# Designing a minibinder for a spirochete response regulator

The target was a two-component system response regulator from Spirochaetota, or possibly one domain of it. Its binding site combined a largely nonpolar surface of helices and loops with a neighboring cluster of charged residues.

Target sequence: MNNLKVLIIDDEELIRESLCDFLVDLDYTVGLSSSGEEGLHEIKTGDYDIAIIDMTLPDMNGEEFIEKAHVLNQKIKFIVHTGYTGYSPPENLIKIGITNKSVLIKPVINMQNIITLIEELVKT

Starting binder, a helical protein of 94 residues: MNFYDENKEKIEETFEIIEKLAEELAKQRIIKKKHPDDPEPKKIFRKKKRLFIYYFAQLKDFLKELLKHEPNNEELKEELEKLEKAFKKALGLN

The predicted pose of the binder on its target:
Amino acid sequence: MNNLKVLIIDDEELIRESLCDFLVDLDYTVGLSSSGEEGLHEIKTGDYDIAIIDMTLPDMNGEEFIEKAHVLNQKIKFIVHTGYTGYSPPENLIKIGITNKSVLIKPVINMQNIITLIEELVKT
Amino acid sequence: MNFYDENKEKIEETFEIIEKLAEELAKQRIIKKKHPDDPEPKKIFRKKKRLFIYYFAQLKDFLKELLKHEPNNEELKEELEKLEKAFKKALGLN
Repeated sequence: MNNLKVLIIDDEELIRESLCDFLVDLDYTVGLSSSGEEGLHEIKTGDYDIAIIDMTLPDMNGEEFIEKAHVLNQKIKFIVHTGYTGYSPPENLIKIGITNKSVLIKPVINMQNIITLIEELVKT
Repeated sequence: MNFYDENKEKIEETFEIIEKLAEELAKQRIIKKKHPDDPEPKKIFRKKKRLFIYYFAQLKDFLKELLKHEPNNEELKEELEKLEKAFKKALGLN
């Protein structure tokens, strides 16, 4: 379990850094990206298992990122990490396998929910 | 009904976690200073600080998102201001 590689894509430094530290303390390998383009480069050159992505990115929308990332790595699983309480995955992301269960609405109160979701997504 | 009322429980619950972590940071800062040769208090402080920052950043992002939809909601503005003050106080920032 602790050999999983997680990419965090979020332009907010405080979220990116603090979530990284939390996961590293649990023995995950973590990569960081502050933009969609940076994240796509990481996915192309790395072997990530999970991408945790903020849907509000500075250079592209999160749905566009997920579609492009899926083309680069069809096995990567996605966790949507968003402050938008009304978010529901559109049909094009549902076809990629993203459901309402893949969505973590900020603020995540129980940090264990992040770990549980990672573990569930990698089993599929 | 406005977005503060719809989200009040989640806002308050997250604030309670942030306040408890701030109290723990203050306690660990004292222990860390009293035992400079012991790495354990420094390790605990670092872990609690990271959790505090994560909950703060999440709640800030959430409140800003709600304000995009209700920019004149004074209760949401007051919560954001309160959150920023709590962050600066807990971390010694001005």

All structures and outcomes here were predicted by computer, and none was tested experimentally.

The binder's second helix supplied most of the starting interface, while its first helix rested against the target loop containing P107 and I109. At each step, a script made substitutions in the best design so far, called the parent.

Step 1. K10A+D61Y changed first-helix K10, which lay against target P107, and second-helix D61, which touched target I15 and formed a salt bridge with K106 near D54. The substitutions compromised predicted affinity. A10 only grazed the loop, and Y61 rested on target E12 and I15. Giving up a salt bridge without a replacement may have contributed.

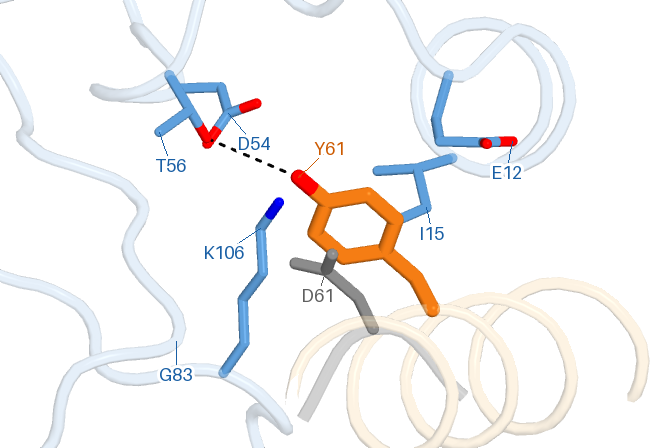
D61Y near target E12, I15, D54 and K106, with the old side chain gray, the new one orange and target residues blue. In every panel, a dashed line is a polar contact in that particular model; the description keeps to bonds found in a majority of the models.

Step 2. E13G+L51Y replaced first-helix E13, on target I109, and second-helix L51, on target M111. The outcome was a less stable modelled complex. G13 made no lasting contact, and Y51 met target F22 instead of M111. Lost packing or glycine's tendency to loosen helices could have been responsible.

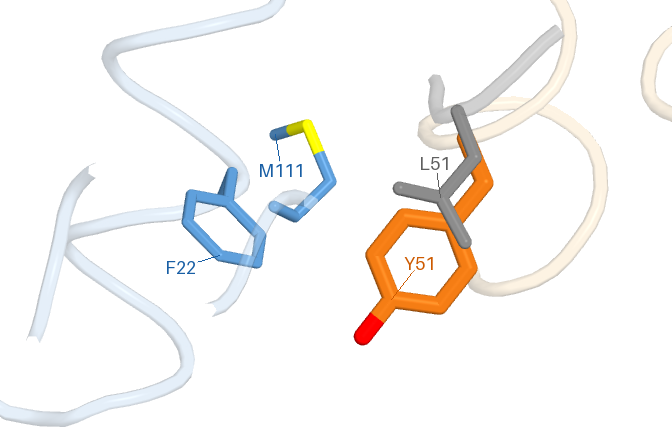
L51Y beside target F22 and M111.

Step 3. R50F+Q58L altered the second helix, where R50 formed salt bridges with target D21 and D25, and Q58 touched target P107 and hydrogen-bonded to the V108 backbone. The prediction classed the pair as strongly affinity-reducing. The binder could not be placed reliably, perhaps because neither nonpolar replacement could supply those bonds.

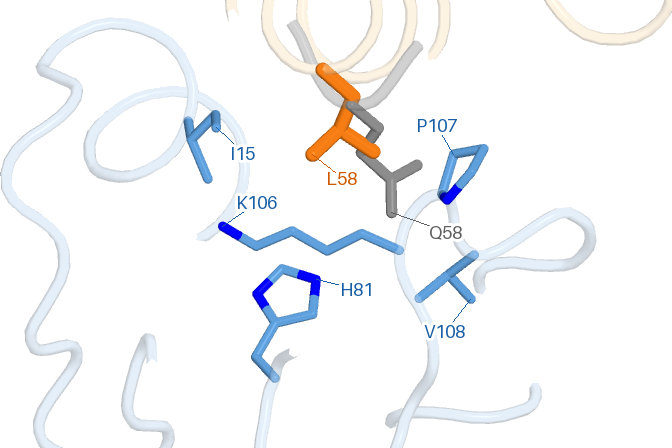
Q58L among target I15, H81, P107 and V108.

Step 4. L51M+Y54E changed two neighbors of target M111, with Y54 also touching target S18, L19 and I114 and hydrogen-bonding to H81. The substitutions severely compromised predicted affinity. No dependable arrangement emerged, and the likeliest cause was a charge replacing a ring in a mostly nonpolar pocket.

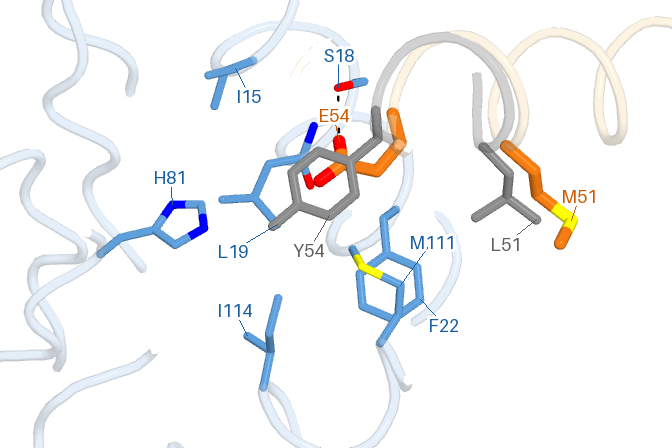
L51M+Y54E with target L19, H81, M111 and I114.

Step 5. Q58E+E65R replaced the glutamine bonded to target V108 and a second-helix glutamate that grazed target G83. The outcome was a greatly destabilized modelled complex. The binder's position became uncertain. Glutamate cannot donate a hydrogen bond as glutamine does, which may have mattered, although E65R could have shared the blame.

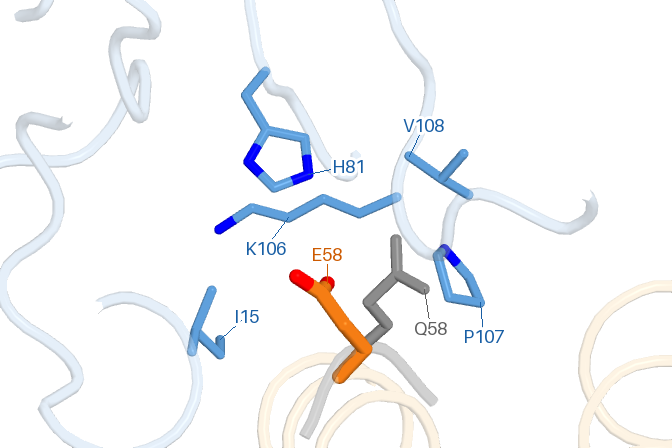
Q58E near target H81, K106, P107 and V108.

Step 6. E13D+L59N shortened E13, on target I109, and replaced second-helix L59, which brushed target P107. This variant was predicted to be affinity-reducing. N59 settled against P107, but D13 lost I109, and binder Y55 lost its backbone hydrogen bond there. The losses apparently outweighed the gains.

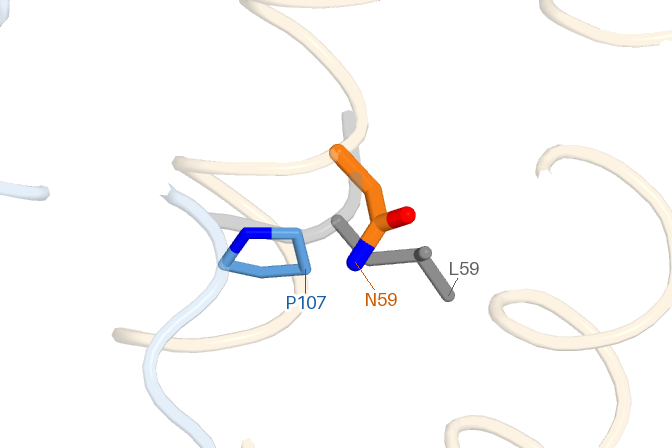
L59N beside target P107.

Step 7. Y54F+D61K removed the hydroxyl from the tyrosine bonded to target H81 and reversed the charge lying near target K106 and D54. The substitutions greatly boosted predicted affinity, and this design became the parent. F54 stayed against target L19 and M111, while K61 formed salt bridges with target D10, D11 and D54. Matching that acidic cluster probably outweighed repulsion from K106, though neither substitution was tested alone.

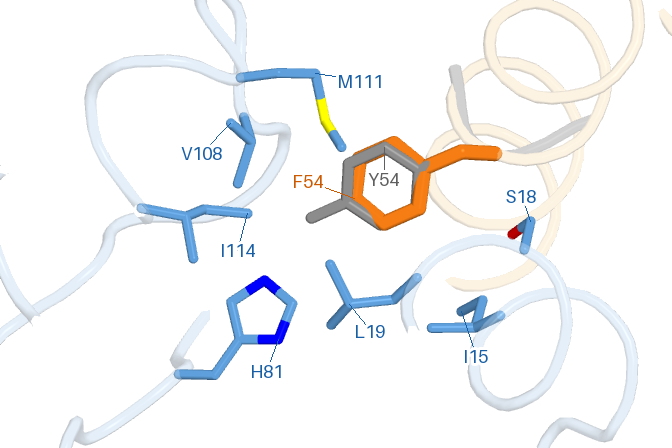
Y54F among target L19, H81, M111 and I114.

Step 8. F3R+F62D changed first-helix F3, which had no regular target contact, and second-helix F62, which leaned on target K106 and P107. The outcome was a much less stable predicted complex. R3 stayed clear, D62 only skimmed target G83 and K106, and binder Y55 lost target M111. In this parent, the ring may have helped seat the helix.

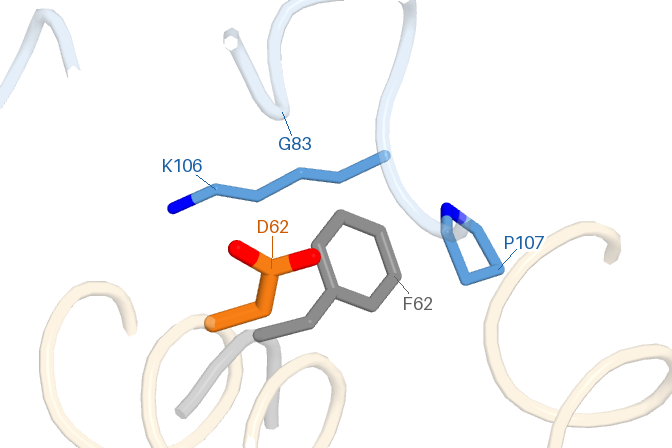
F62D near target G83, K106 and P107.

Step 9. N2S+K61E replaced a binder loop residue outside the interface and the lysine paired with the target's aspartates. The prediction classed it as strongly affinity-reducing. S2 made no contact, while E61 touched target I15 and K106 without those salt bridges. Pointing an acid toward an acidic cluster was the probable cause.

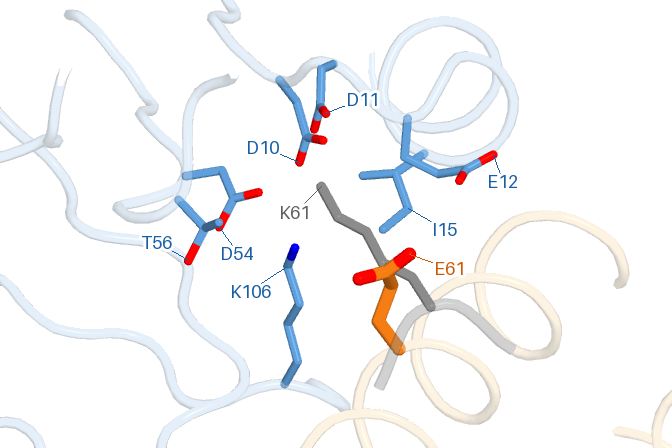
K61E facing target D10, D11, D54 and K106.

Step 10. E13L+K47V changed E13, now just brushing target I109, and second-helix K47, which grazed target D25. The substitutions spared predicted affinity, and the parent was retained. L13 remained marginal and V47 made no lasting contact, suggesting that neither original charge contributed much.

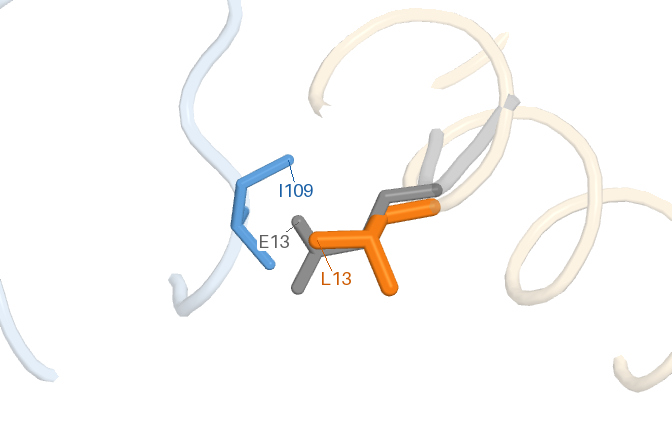
E13L beside target I109.

Step 11. F62D+A90Q replaced the ring on target K106 and P107, along with a third-helix alanine outside the interface. The outcome was a sharply destabilized modelled complex. Q90 stayed clear and D62 formed a salt bridge with K106, but binder Y55 again lost target M111. The charge pair apparently could not repay the lost packing.

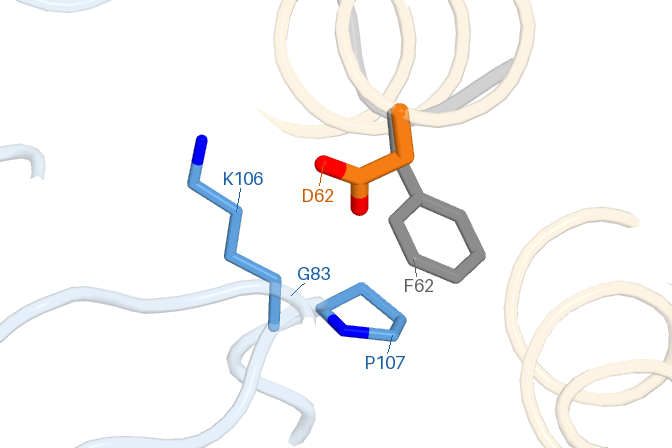
F62D with target G83, K106 and P107.

Step 12. E13F+T14I enlarged two first-helix residues that lightly touched target I109, with T14 also brushing P107. The variant was predicted to be affinity-reducing. Both new side chains lay against I109, and I14 also pressed on P107. These fuller contacts did not explain the decline.

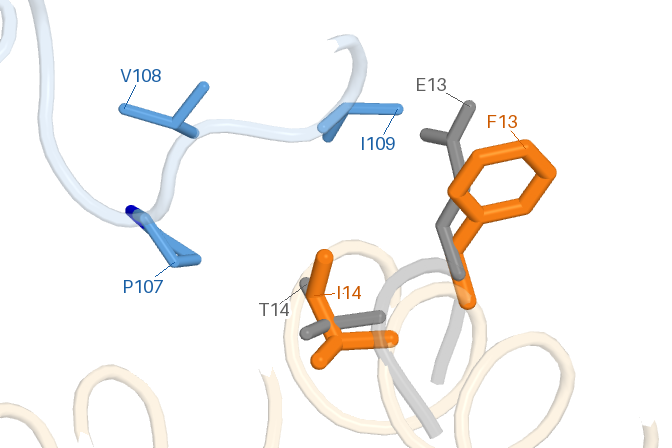
E13F+T14I along target P107, V108 and I109.

Step 13. T14I+A57E changed the same threonine and second-helix A57, which nestled against target L14 and I15. The substitutions severely compromised predicted affinity. Binder I14 met the loop as before, while E57 kept alanine's contacts but approached target E12. Repulsion and crowding there plausibly deepened the loss.

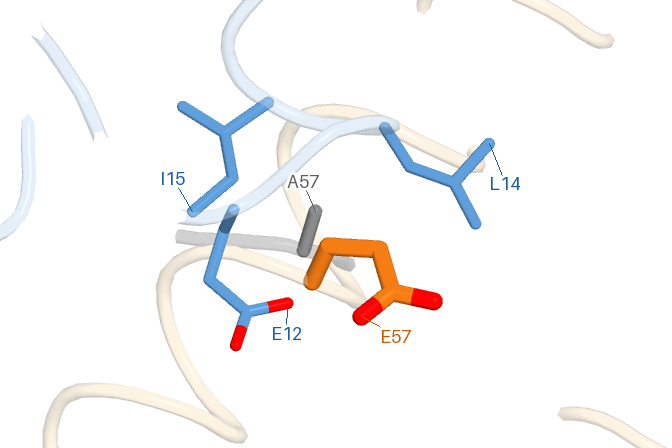
A57E near target E12, L14 and I15.

Step 14. F3R+Y55V replaced the noncontacting F3 and second-helix Y55, which touched target I109 and M111 and hydrogen-bonded to their backbones. The outcome was a more stable predicted complex, which became the parent. R3 stayed clear and V55 kept only the I109 packing. Binder K10 gained a bond to the target G83 backbone, binder R46 paired with target D25, and binder F62 left target K106 and P107. The smaller valine may have let the binder settle differently.

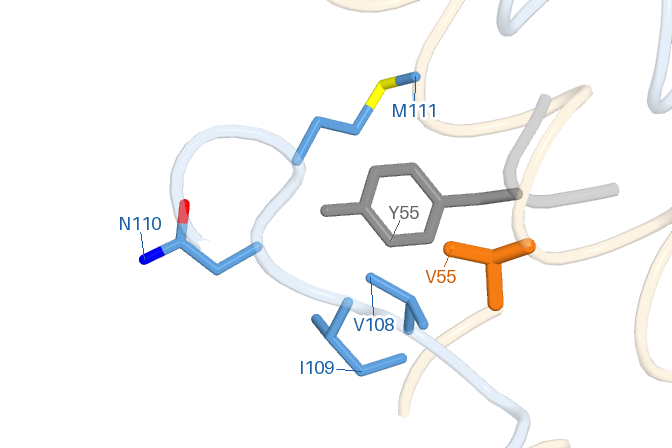
Y55V beside target I109, N110 and M111.

Step 15. E6M+N7E changed two first-helix residues without lasting target contacts. The prediction was affinity-neutral, so the parent stayed. M6 remained outside the interface, while E7 hydrogen-bonded to target T85. Such peripheral bonds may have added little because water competes for them.

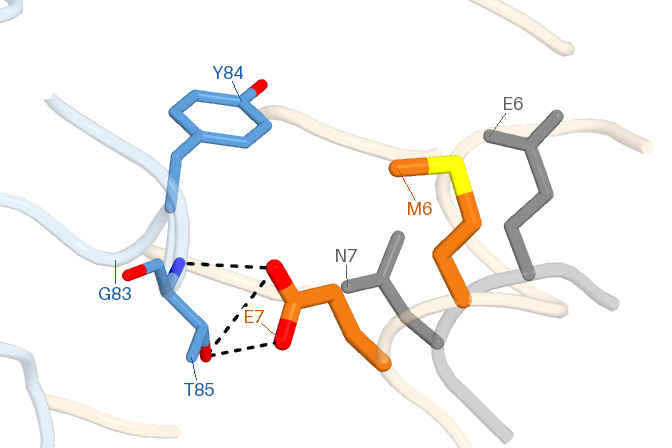
E6M+N7E with target G83, Y84 and T85.

Step 16. L51A+F62D replaced L51, on target M111, and F62, now resting on target G83. The substitutions spared predicted affinity but were not carried forward. A51 only grazed M111, and D62 lay against target K106. Having already left K106 and P107, the ring was probably more dispensable than in steps 8 and 11.

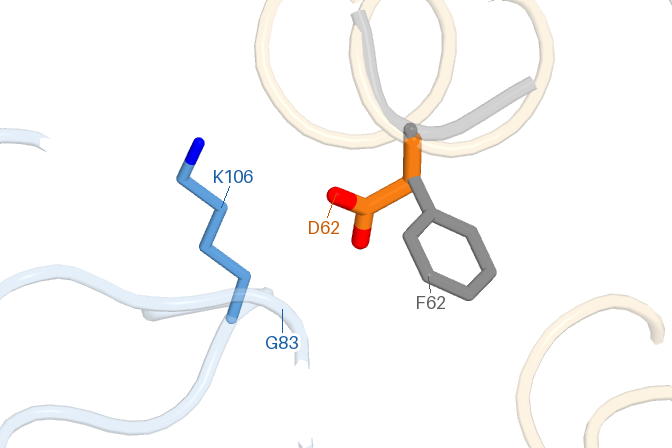
F62D beside target G83 and K106.

Step 17. V55A+K61Q trimmed the valine on target I109 and neutralized the lysine facing the target's aspartates. The outcome was a destabilized modelled complex. A55 scarcely reached I109, and Q61 made hydrogen bonds to target D10, D11, D54 and K106 in place of salt bridges. Weaker charge attraction and thinner packing could both have contributed.

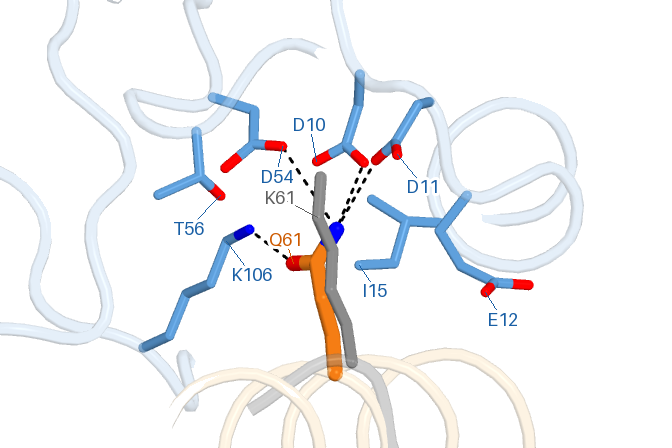
K61Q facing target D10, D11, D54 and K106.

The best design came from step 14 and carried F3R+Y54F+Y55V+D61K. It was predicted to bind far better than the starting binder, with a confidently modelled interface.

Final sequence: MNRYDENKEKIEETFEIIEKLAEELAKQRIIKKKHPDDPEPKKIFRKKKRLFIFVFAQLKKFLKELLKHEPNNEELKEELEKLEKAFKKALGLN

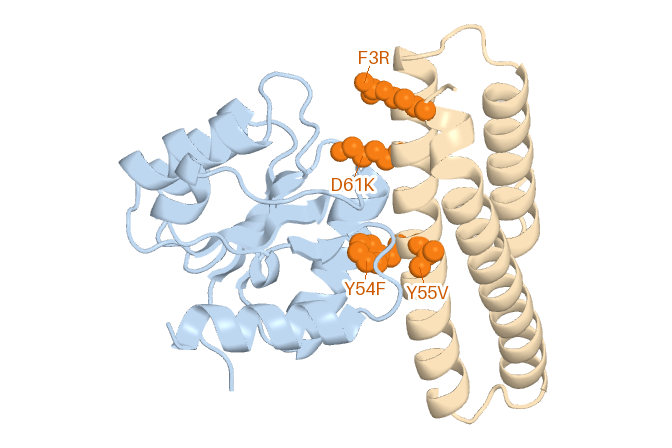
The final complex, with the target pale blue, the binder pale orange and the side chains changed by F3R+Y54F+Y55V+D61K as orange spheres.

Against this target, the predictions favored a helix that presented a positive charge at binder position 61 to target D10, D11 and D54, and an aromatic ring at binder position 54 to the pocket around target H81, M111 and I114. Around these, the favored binder kept a small A57 against target L14 and I15, Q58 bonded to target H81 and the V108 backbone, and R46 and R50 facing the target's D21 and D25 patch. A compact valine at position 55 suited target I109.

The predictions disfavored designs with glutamate at binder positions 54, 57, 58 or 61, or with nonpolar residues at both 50 and 58, although paired substitutions left individual blame uncertain. Designs that added first-helix contacts at positions 7, 13 or 14 brought no predicted gain, and the ring at position 62 appeared worth keeping when it rested on target K106 and P107.